# Recognition of a tRNA-binding protein by a helical minibinder

The target, a tRNA-binding protein from Acetobacteraceae: MEPDSGQPAFSTASDALDIRVGTVTQARLDAGVTQMWIDFGPQFGIRRTATKLSKRYKADQLIGSQVCAVVNPRPQVTSFNQVLALGMPDRSGEVVLIRPDQRVPDGGKLF

The starting minibinder, 82 residues long: DWFLEQFRELAKRYTSDSDIARDAVDLAEAAYYAIESGDDEAYKRAFKKLQARAEELEKRGRKRESALFYLLMALIHTLKTQ

This is the structural model for those sequences.
Amino acid sequence: MEPDSGQPAFSTASDALDIRVGTVTQARLDAGVTQMWIDFGPQFGIRRTATKLSKRYKADQLIGSQVCAVVNPRPQVTSFNQVLALGMPDRSGEVVLIRPDQRVPDGGKLF
Amino acid sequence: DWFLEQFRELAKRYTSDSDIARDAVDLAEAAYYAIESGDDEAYKRAFKKLQARAEELEKRGRKRESALFYLLMALIHTLKTQ
């Protein structure tokens, strides 16, 4: 008989808004929509989203950069949009991504 | 629905000042309803007011409460662009 595993079972049953930092590992521009795969560390893994961003964002410039996102949005919009990347308008009204000021660990919680 | 609840919970987390909390929630809710109704002018008015309050609080050294307003702006804008 095996002893108690001691490994906790992680549950994200909470409905509280959860905003975390992740690193973009893959990005693809498709017809004015930017698709991103974002690594939120071992707890959340890689999550994907699609959003319309400022045209200044090239796919290769996004890869390796960190962004902030809501990782538990409700209701979910599509199966592709697992998270909502946070953005703000620039002076021309185009979406600019919200990023940490300095690099932080992936999965770090905004508070 | 869920976002409306989250605006209220965030306000409680960021300030104990009931007037600031009420202002933040009222403006965020106004922007949220403007998104749902497609009223772009109401959205812009609420967004600008959130920004003005965030900047005023920052100038007064109320940094945590200023962060509340900036966070609400980011959430609202992200919803608008979905």
């Amino acid at each position: 008989m095996e002893p108690d595993s001691g490994q906790p079972a992680f549950s994200t049953a909470s409905d509280a808004l959860d905003i975390r930092v992740g690193t973009v590992t893959q990005a693809r521009l498709d017809a004015g929509v930017t698709q991103m795969w974002i690594d939120f560390g071992p707890q959340f893994g890689i999550r994907r989203t699609a959003t319309k961003l400022s045209k200044r964002y090239k796919a290769d410039q996004l890869i390796g950069s960190q962004v902030c996102a809501v990782v538990n949005p409700r209701p979910q919009v599509t199966s592709f949009n697992q998270v909502l990347a946070l953005g703000m308008p620039d002076r021309s009204g185009e979406v600019v991504l919200i990023r940490p000021d300095q690099r932080v660990p992936d999965g770090g919680k905004l508070f | 629905d869920w976002f409306l609840e989250q605006f209220r919970e965030l306000a409680k987390r960021y300030t104990s000042d009931s007037d600031i909390a009420r202002d933040a929630v009222d403006l965020a809710e106004a922007a949220y309803y403007a998104i749902e109704s497609g009223d772009d002018e109401a959205y812009k008015r609420a967004f600008k007011k959130l920004q003005a309050r965030a900047e005023e609080l920052e100038k007064r050294g109320r940094k945590r409460e200023s962060a509340l307003f900036y966070l609400l702006m980011a959430l609202i804008h992200t919803l608008k662009t979905q």

The site combines exposed backbone with nonpolar side chains. Binder helix 1 meets target D15, A16 and L17, while helix 4 lies along target L86 to P89 and reaches V95. All structures and outcomes here are computed rather than measured, so real binding may differ.

Each candidate carries one or more swaps and is compared with the reference, the best design up to that point.

## Helix 4 and its surroundings

Provided R13V, M73Y and A74D are present, the binder's hold is predicted to loosen greatly. In the reference, binder M73 and A74 rest against target M88, while R13 grazes target F111. The candidate cannot be placed reliably. Burying aspartate beside a methionine is a plausible cost, though the swaps cannot be judged separately.

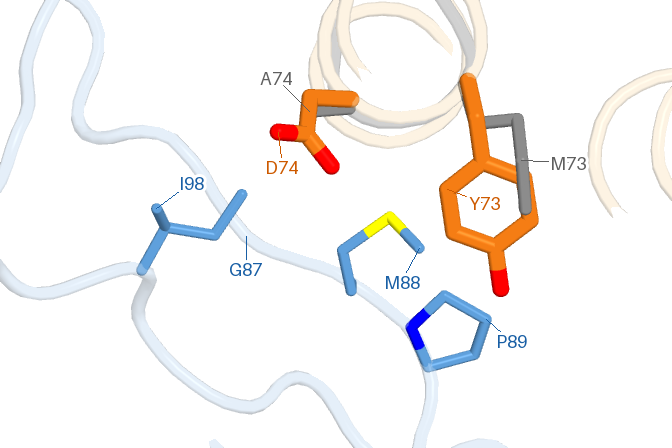
A74D and M73Y overlaid on the reference pose near target G87, M88 and P89, with old side chains gray, new ones orange and target residues blue. Each close-up shows one of several predicted models, with close polar atoms joined by dashes; a bond that most other predictions lack is treated as absent in the text.

For L75I, the prediction is weaker binding. Binder L75 sits against target L17, whereas isoleucine only skims L17 and L86. The two side chains are equally large and nonpolar, so the difference probably lies in shape: isoleucine branches closer to the backbone.

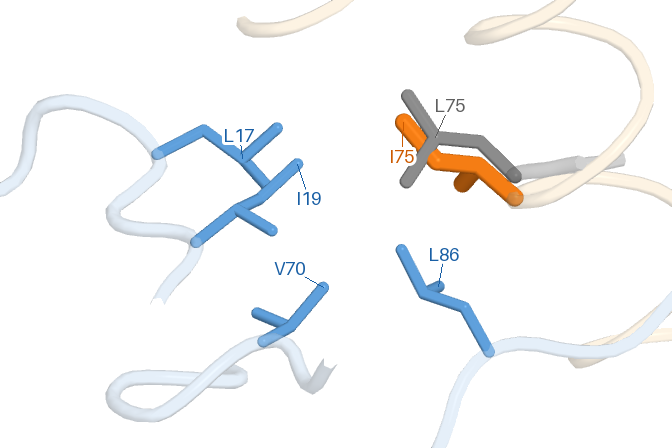
L75I among target L17, I19, V70 and L86.

Expected affinity with R13Y, H77Y and T78N is severely compromised. Binder H77 and T78 originally hydrogen-bond to the backbone of target G87 and touch its nonpolar neighbours. Changing both may disrupt that fit, but no dependable binding geometry emerges to show how.

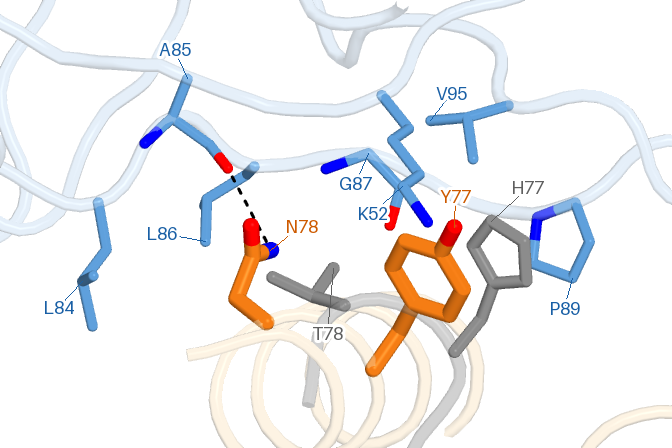
H77Y and T78N beside target L86, G87, P89 and V95.

In the L10M, A74H and Q82E candidate, the modelled hold is much weaker. The original residues touch target L17, M88 and L84, respectively, and the new arrangement is uncertain. Histidine at binder position 74, like aspartate earlier, may be too large and polar for a space that accommodates alanine.

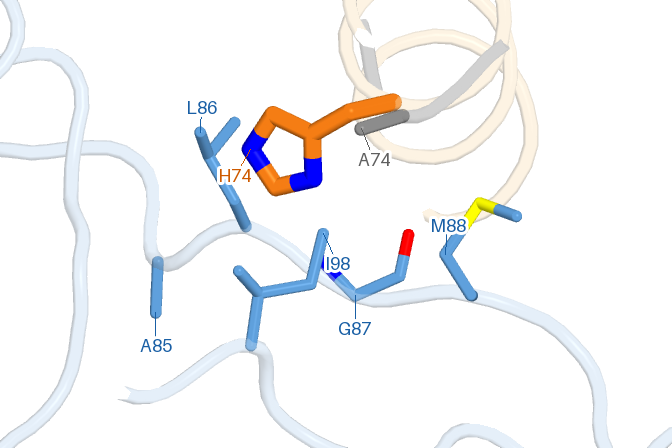
A74H overlaid on the reference pose near target L86, M88 and I98.

With R13D, M73F and T78Y present, the hold is expected to loosen sharply, and the binder finds no trustworthy position. Compact binder T78 both touches target L86 and bonds to G87. Tyrosine carries its hydroxyl much farther out and probably cannot do both, although the other swaps may contribute.

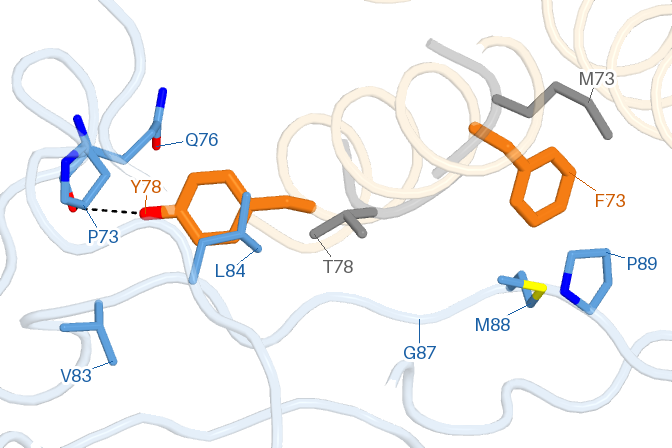
T78Y and M73F with target L84, G87, M88 and P89.

The computed verdict on F3L, F47Y and R64W is far worse. Binder F47, on helix 3, leans on target M88 and P89, while F3 and R64 scarcely reach the target. An added hydroxyl could be awkward against that nonpolar pair, but without a reliable complex the cause stays open.

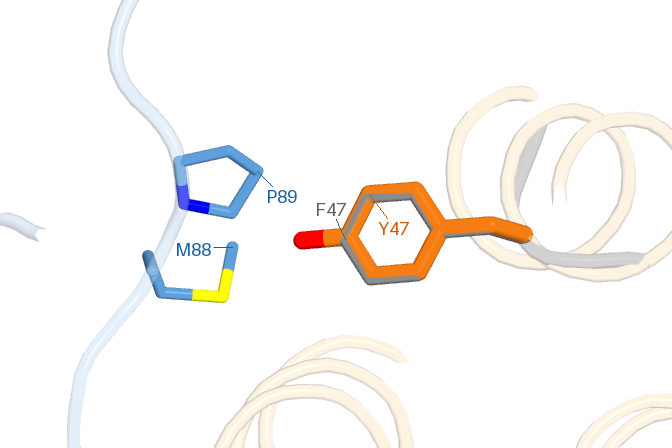
F47Y overlaid on the reference pose beside target M88 and P89.

Predicted affinity with H77F is improved. Phenylalanine gives up the hydrogen bond to target G87 but keeps the packing against G87, M88, P89 and V95, and binder L71 now meets target F111. This largely nonpolar patch seems to suit a ring that sheds water more easily than histidine. H77F is carried forward in the new reference.

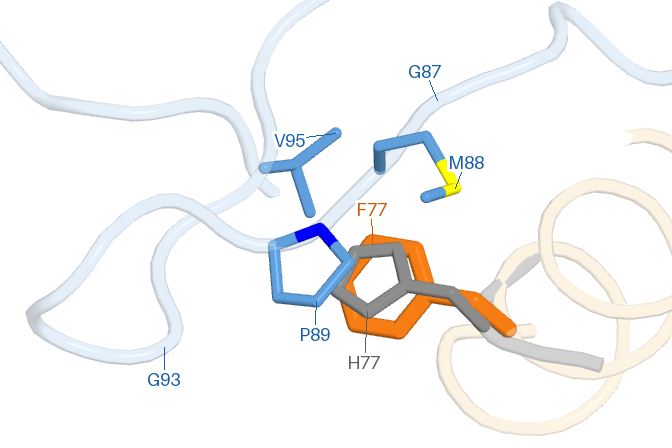
H77F against target G87, M88, P89 and V95.

In the L75V, T81N and Q82S candidate, the predicted hold is far weaker. Binder V75 draws back from target L17, and the asparagine hardly reaches target V95. Binder S82 loses glutamine's hydrogen bond to target N81 and most of its contact with V77 and L84. Shorter or more polar side chains apparently loosen the helix at several points.

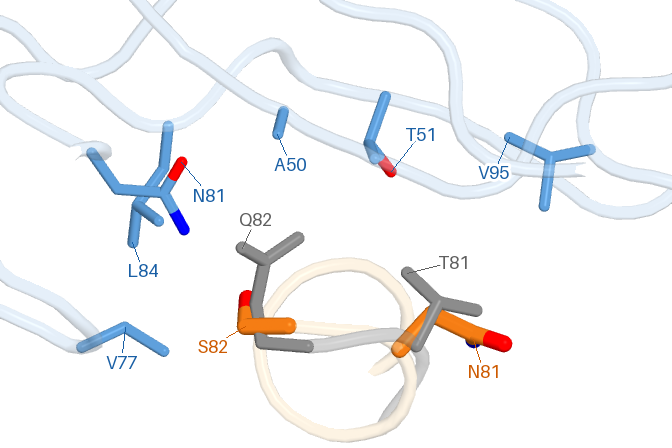
Q82S and T81N near target V77, N81, L84 and V95.

Once L71S is introduced, the hold is expected to slacken greatly. Binder L71 lies against target F111, whereas serine makes no lasting contact. Because this swap comes alone, it is good evidence that nonpolar bulk matters opposite that ring.

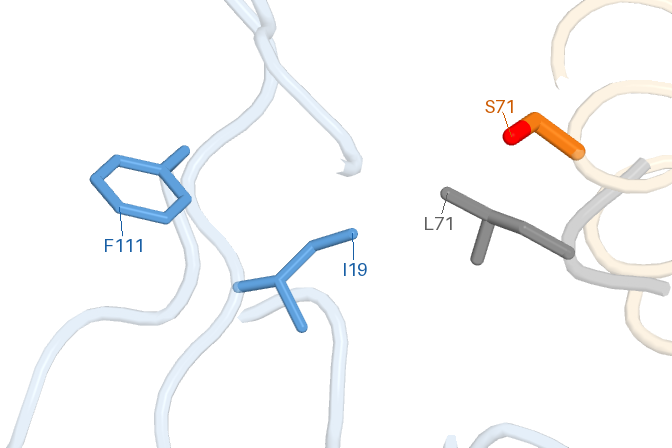
L71S near target I19 and F111.

For Y70N, L71V and F77M, the forecast is much poorer binding, with no well-defined complex. Valine shortens the side chain facing target F111, methionine replaces the ring by target P89, and asparagine replaces a tyrosine that brushes target M88. Lost nonpolar packing is a likely explanation.

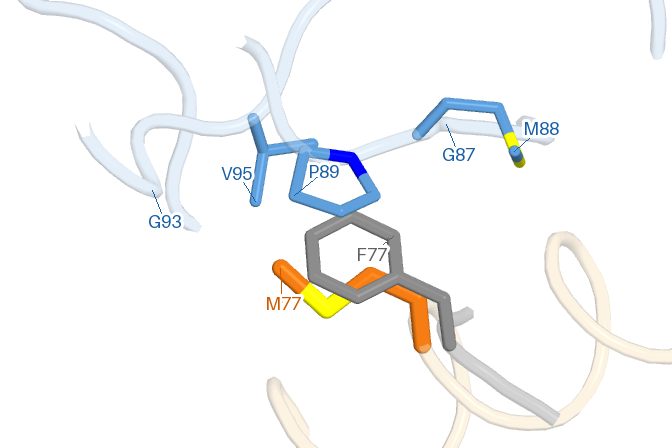
F77M beside target G87, M88, P89 and V95.

## Helix 1 and the target's D15 to L17 segment

Modelled affinity with F3W, E5R and E9R is improved. Binder F3 only skims the target, but W3 settles against target L17, V70 and L84. Neither glutamate has a stable partner, whereas both arginines form salt bridges with target D15, and R9 also bonds to its backbone. Complementary charge and a broader ring may both help, and all three swaps enter the reference.

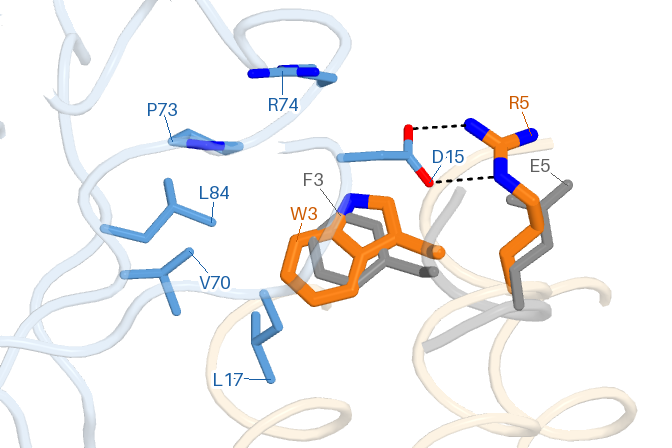
F3W and E5R with target D15, L17, V70 and L84.

In the W2Y, L10I and T78N candidate, the computed hold is much weaker. Binder Y2 lacks tryptophan's hydrogen bond to the target D15 backbone and its packing against L17, N72 and P73. Binder N78 loses the bond to target G87, and I10 leaves target F111. Although binder Y14 picks up F111, W3 and T81 also lose contacts, suggesting that both helices are disturbed.

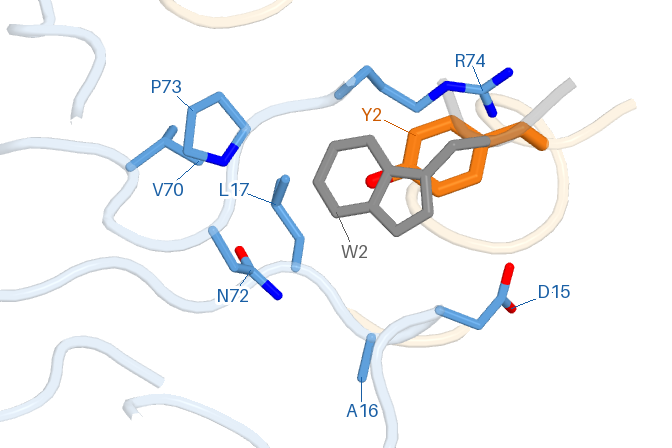
W2Y among target D15, L17, N72, P73 and R74.

Provided D1S, Q6N and A28S are present, the hold is predicted to tighten. Binder N6 keeps glutamine's hydrogen bonds to the backbone of target D15 and L17, and positions 1 and 28 have no persistent target contact before or after. Binder W2 gains packing against target D15, while W3 loses target L17 and V70. These contacts do not clearly explain the gain. The three swaps join the reference.

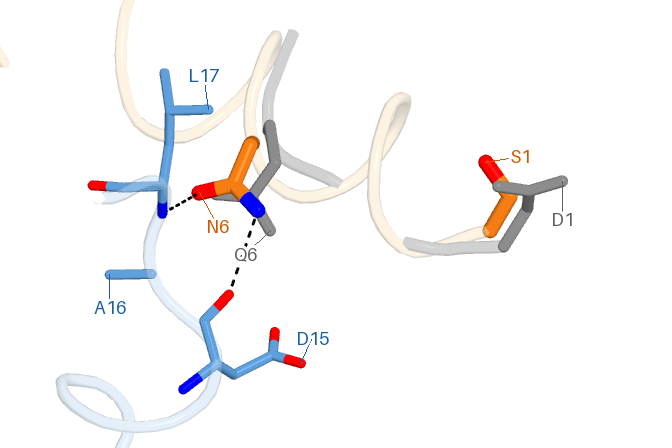
Q6N and D1S with target D15, A16 and L17.

## Across the two-helix face

The predicted result for Y70F, L71I and L75A is worse. Binder I71 only grazes target F111, A75 no longer reaches target L17, and F70 loses a faint contact with target M88. New packing between binder A74 and target L86 apparently cannot make up for the two leucines.

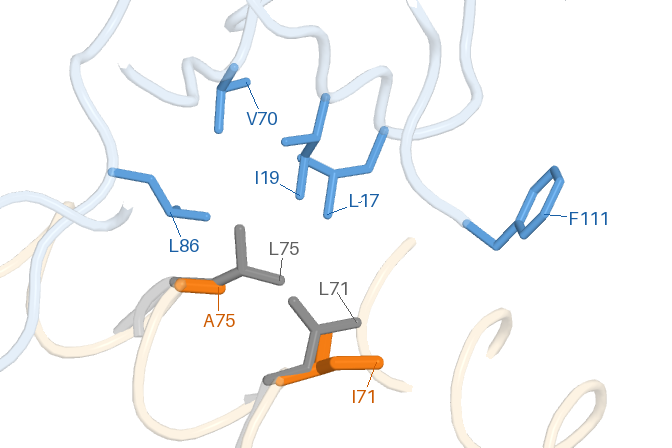
L75A and L71I near target L17, L86 and F111.

Expected affinity with W2F, R9W and T81F is reduced. Binder F2 keeps tryptophan's packing but has no ring NH to donate to the target D15 backbone. Binder W9 trades the D15 salt bridge for contact with target F10, and F81 trades target V95 for a backbone hydrogen bond to target T51. Binder W3 gains packing, yet the losses seem to count for more.

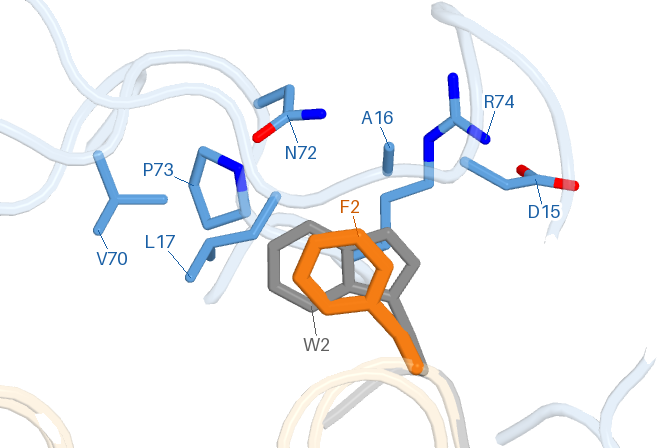
W2F among target D15, L17, N72, P73 and R74.

In the L10F, L75F and F77M candidate, the modelled hold is far weaker. Both new rings touch more of the target, with binder F75 reaching target I19, V70 and L86, and M77 keeps its predecessor's partners. However, binder T78 moves from target L86 to L84, and T81 loses target V95. The added bulk may unseat helix 4, or methionine may fit less well than a flat ring.

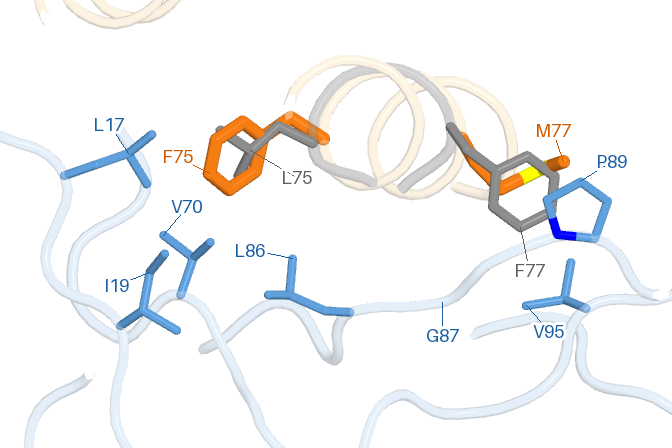
F77M and L75F with target L17, I19, L86, P89 and V95.

With W3R, L10V and T78S in place, the hold is expected to loosen markedly. Binder R3 loses target L84, V10 meets target L17, and the whole binder shifts. Binder S78 bonds to the backbone of target A85 and G87, and the end of the chain gains contacts, but W2 lets go of target D15 and L17. Gains along helix 4 appear to come at helix 1's expense.

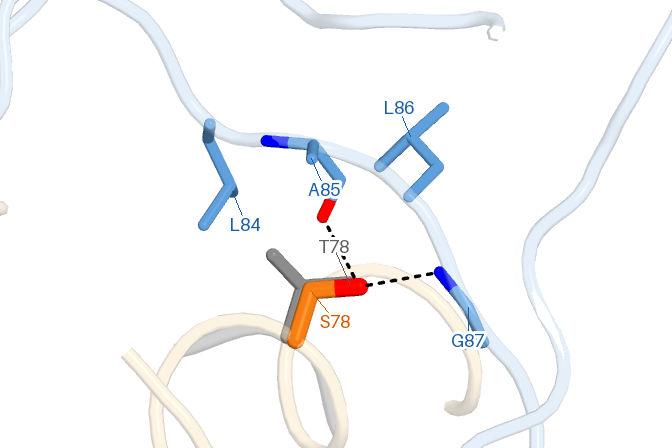
T78S beside target L84, A85, L86 and G87.

For N6F, the prediction is much weaker binding. Phenylalanine still touches target L17 but cannot reproduce asparagine's hydrogen bonds to the backbone. Binder W2 also loses its bond to target D15 and its contact with L17, and R9 loses its salt bridge. An amide at position 6, whether glutamine or asparagine, seems to keep its neighbours aligned.

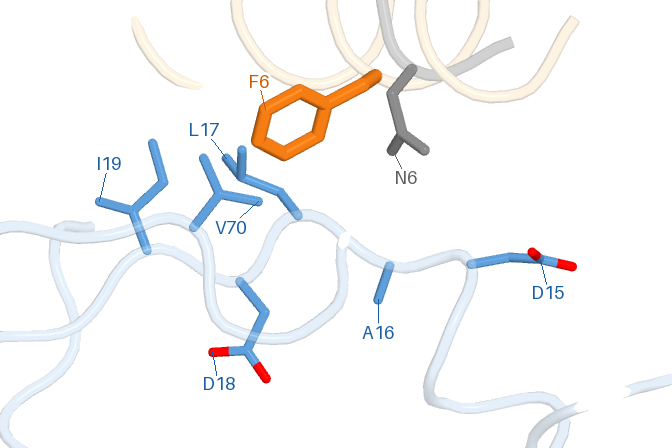
N6F near target D15, A16, L17 and I19.

## The assembled interface

The best design overall has this sequence: SWWLRNFRRLAKRYTSDSDIARDAVDLSEAAYYAIESGDDEAYKRAFKKLQARAEELEKRGRKRESALFYLLMALIFTLKTQ

It carries D1S, F3W, E5R, Q6N, E9R, A28S and H77F. It is predicted to bind far better than the starting design, and its interface is modelled with confidence.

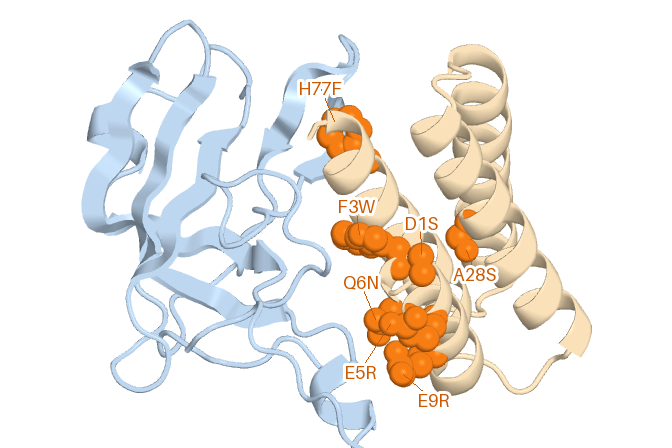
The whole final complex, with the target pale blue, the binder pale orange and side chains that differ from the start as orange spheres.

On binder helix 1, the predictions favor side chains that satisfy the target's exposed backbone at D15 and L17: tryptophan at position 2 and an amide at 6. Arginines at 5 and 9, facing target D15, and tryptophan at 3 are favored as a group.

On helix 4, they favor leucines at 71 and 75 against target F111 and L17, and phenylalanine at 77 on the patch around target M88 and P89. A small alanine at 74, a threonine at 78 bonding to target G87, and the terminal T81 and Q82 also appear worth keeping, though that evidence comes only from combined swaps.

The predictions disfavor shortening or reshaping the two leucines, replacing the amide at 6 with a nonpolar ring, and adding contacts at the cost of those that already seat either helix.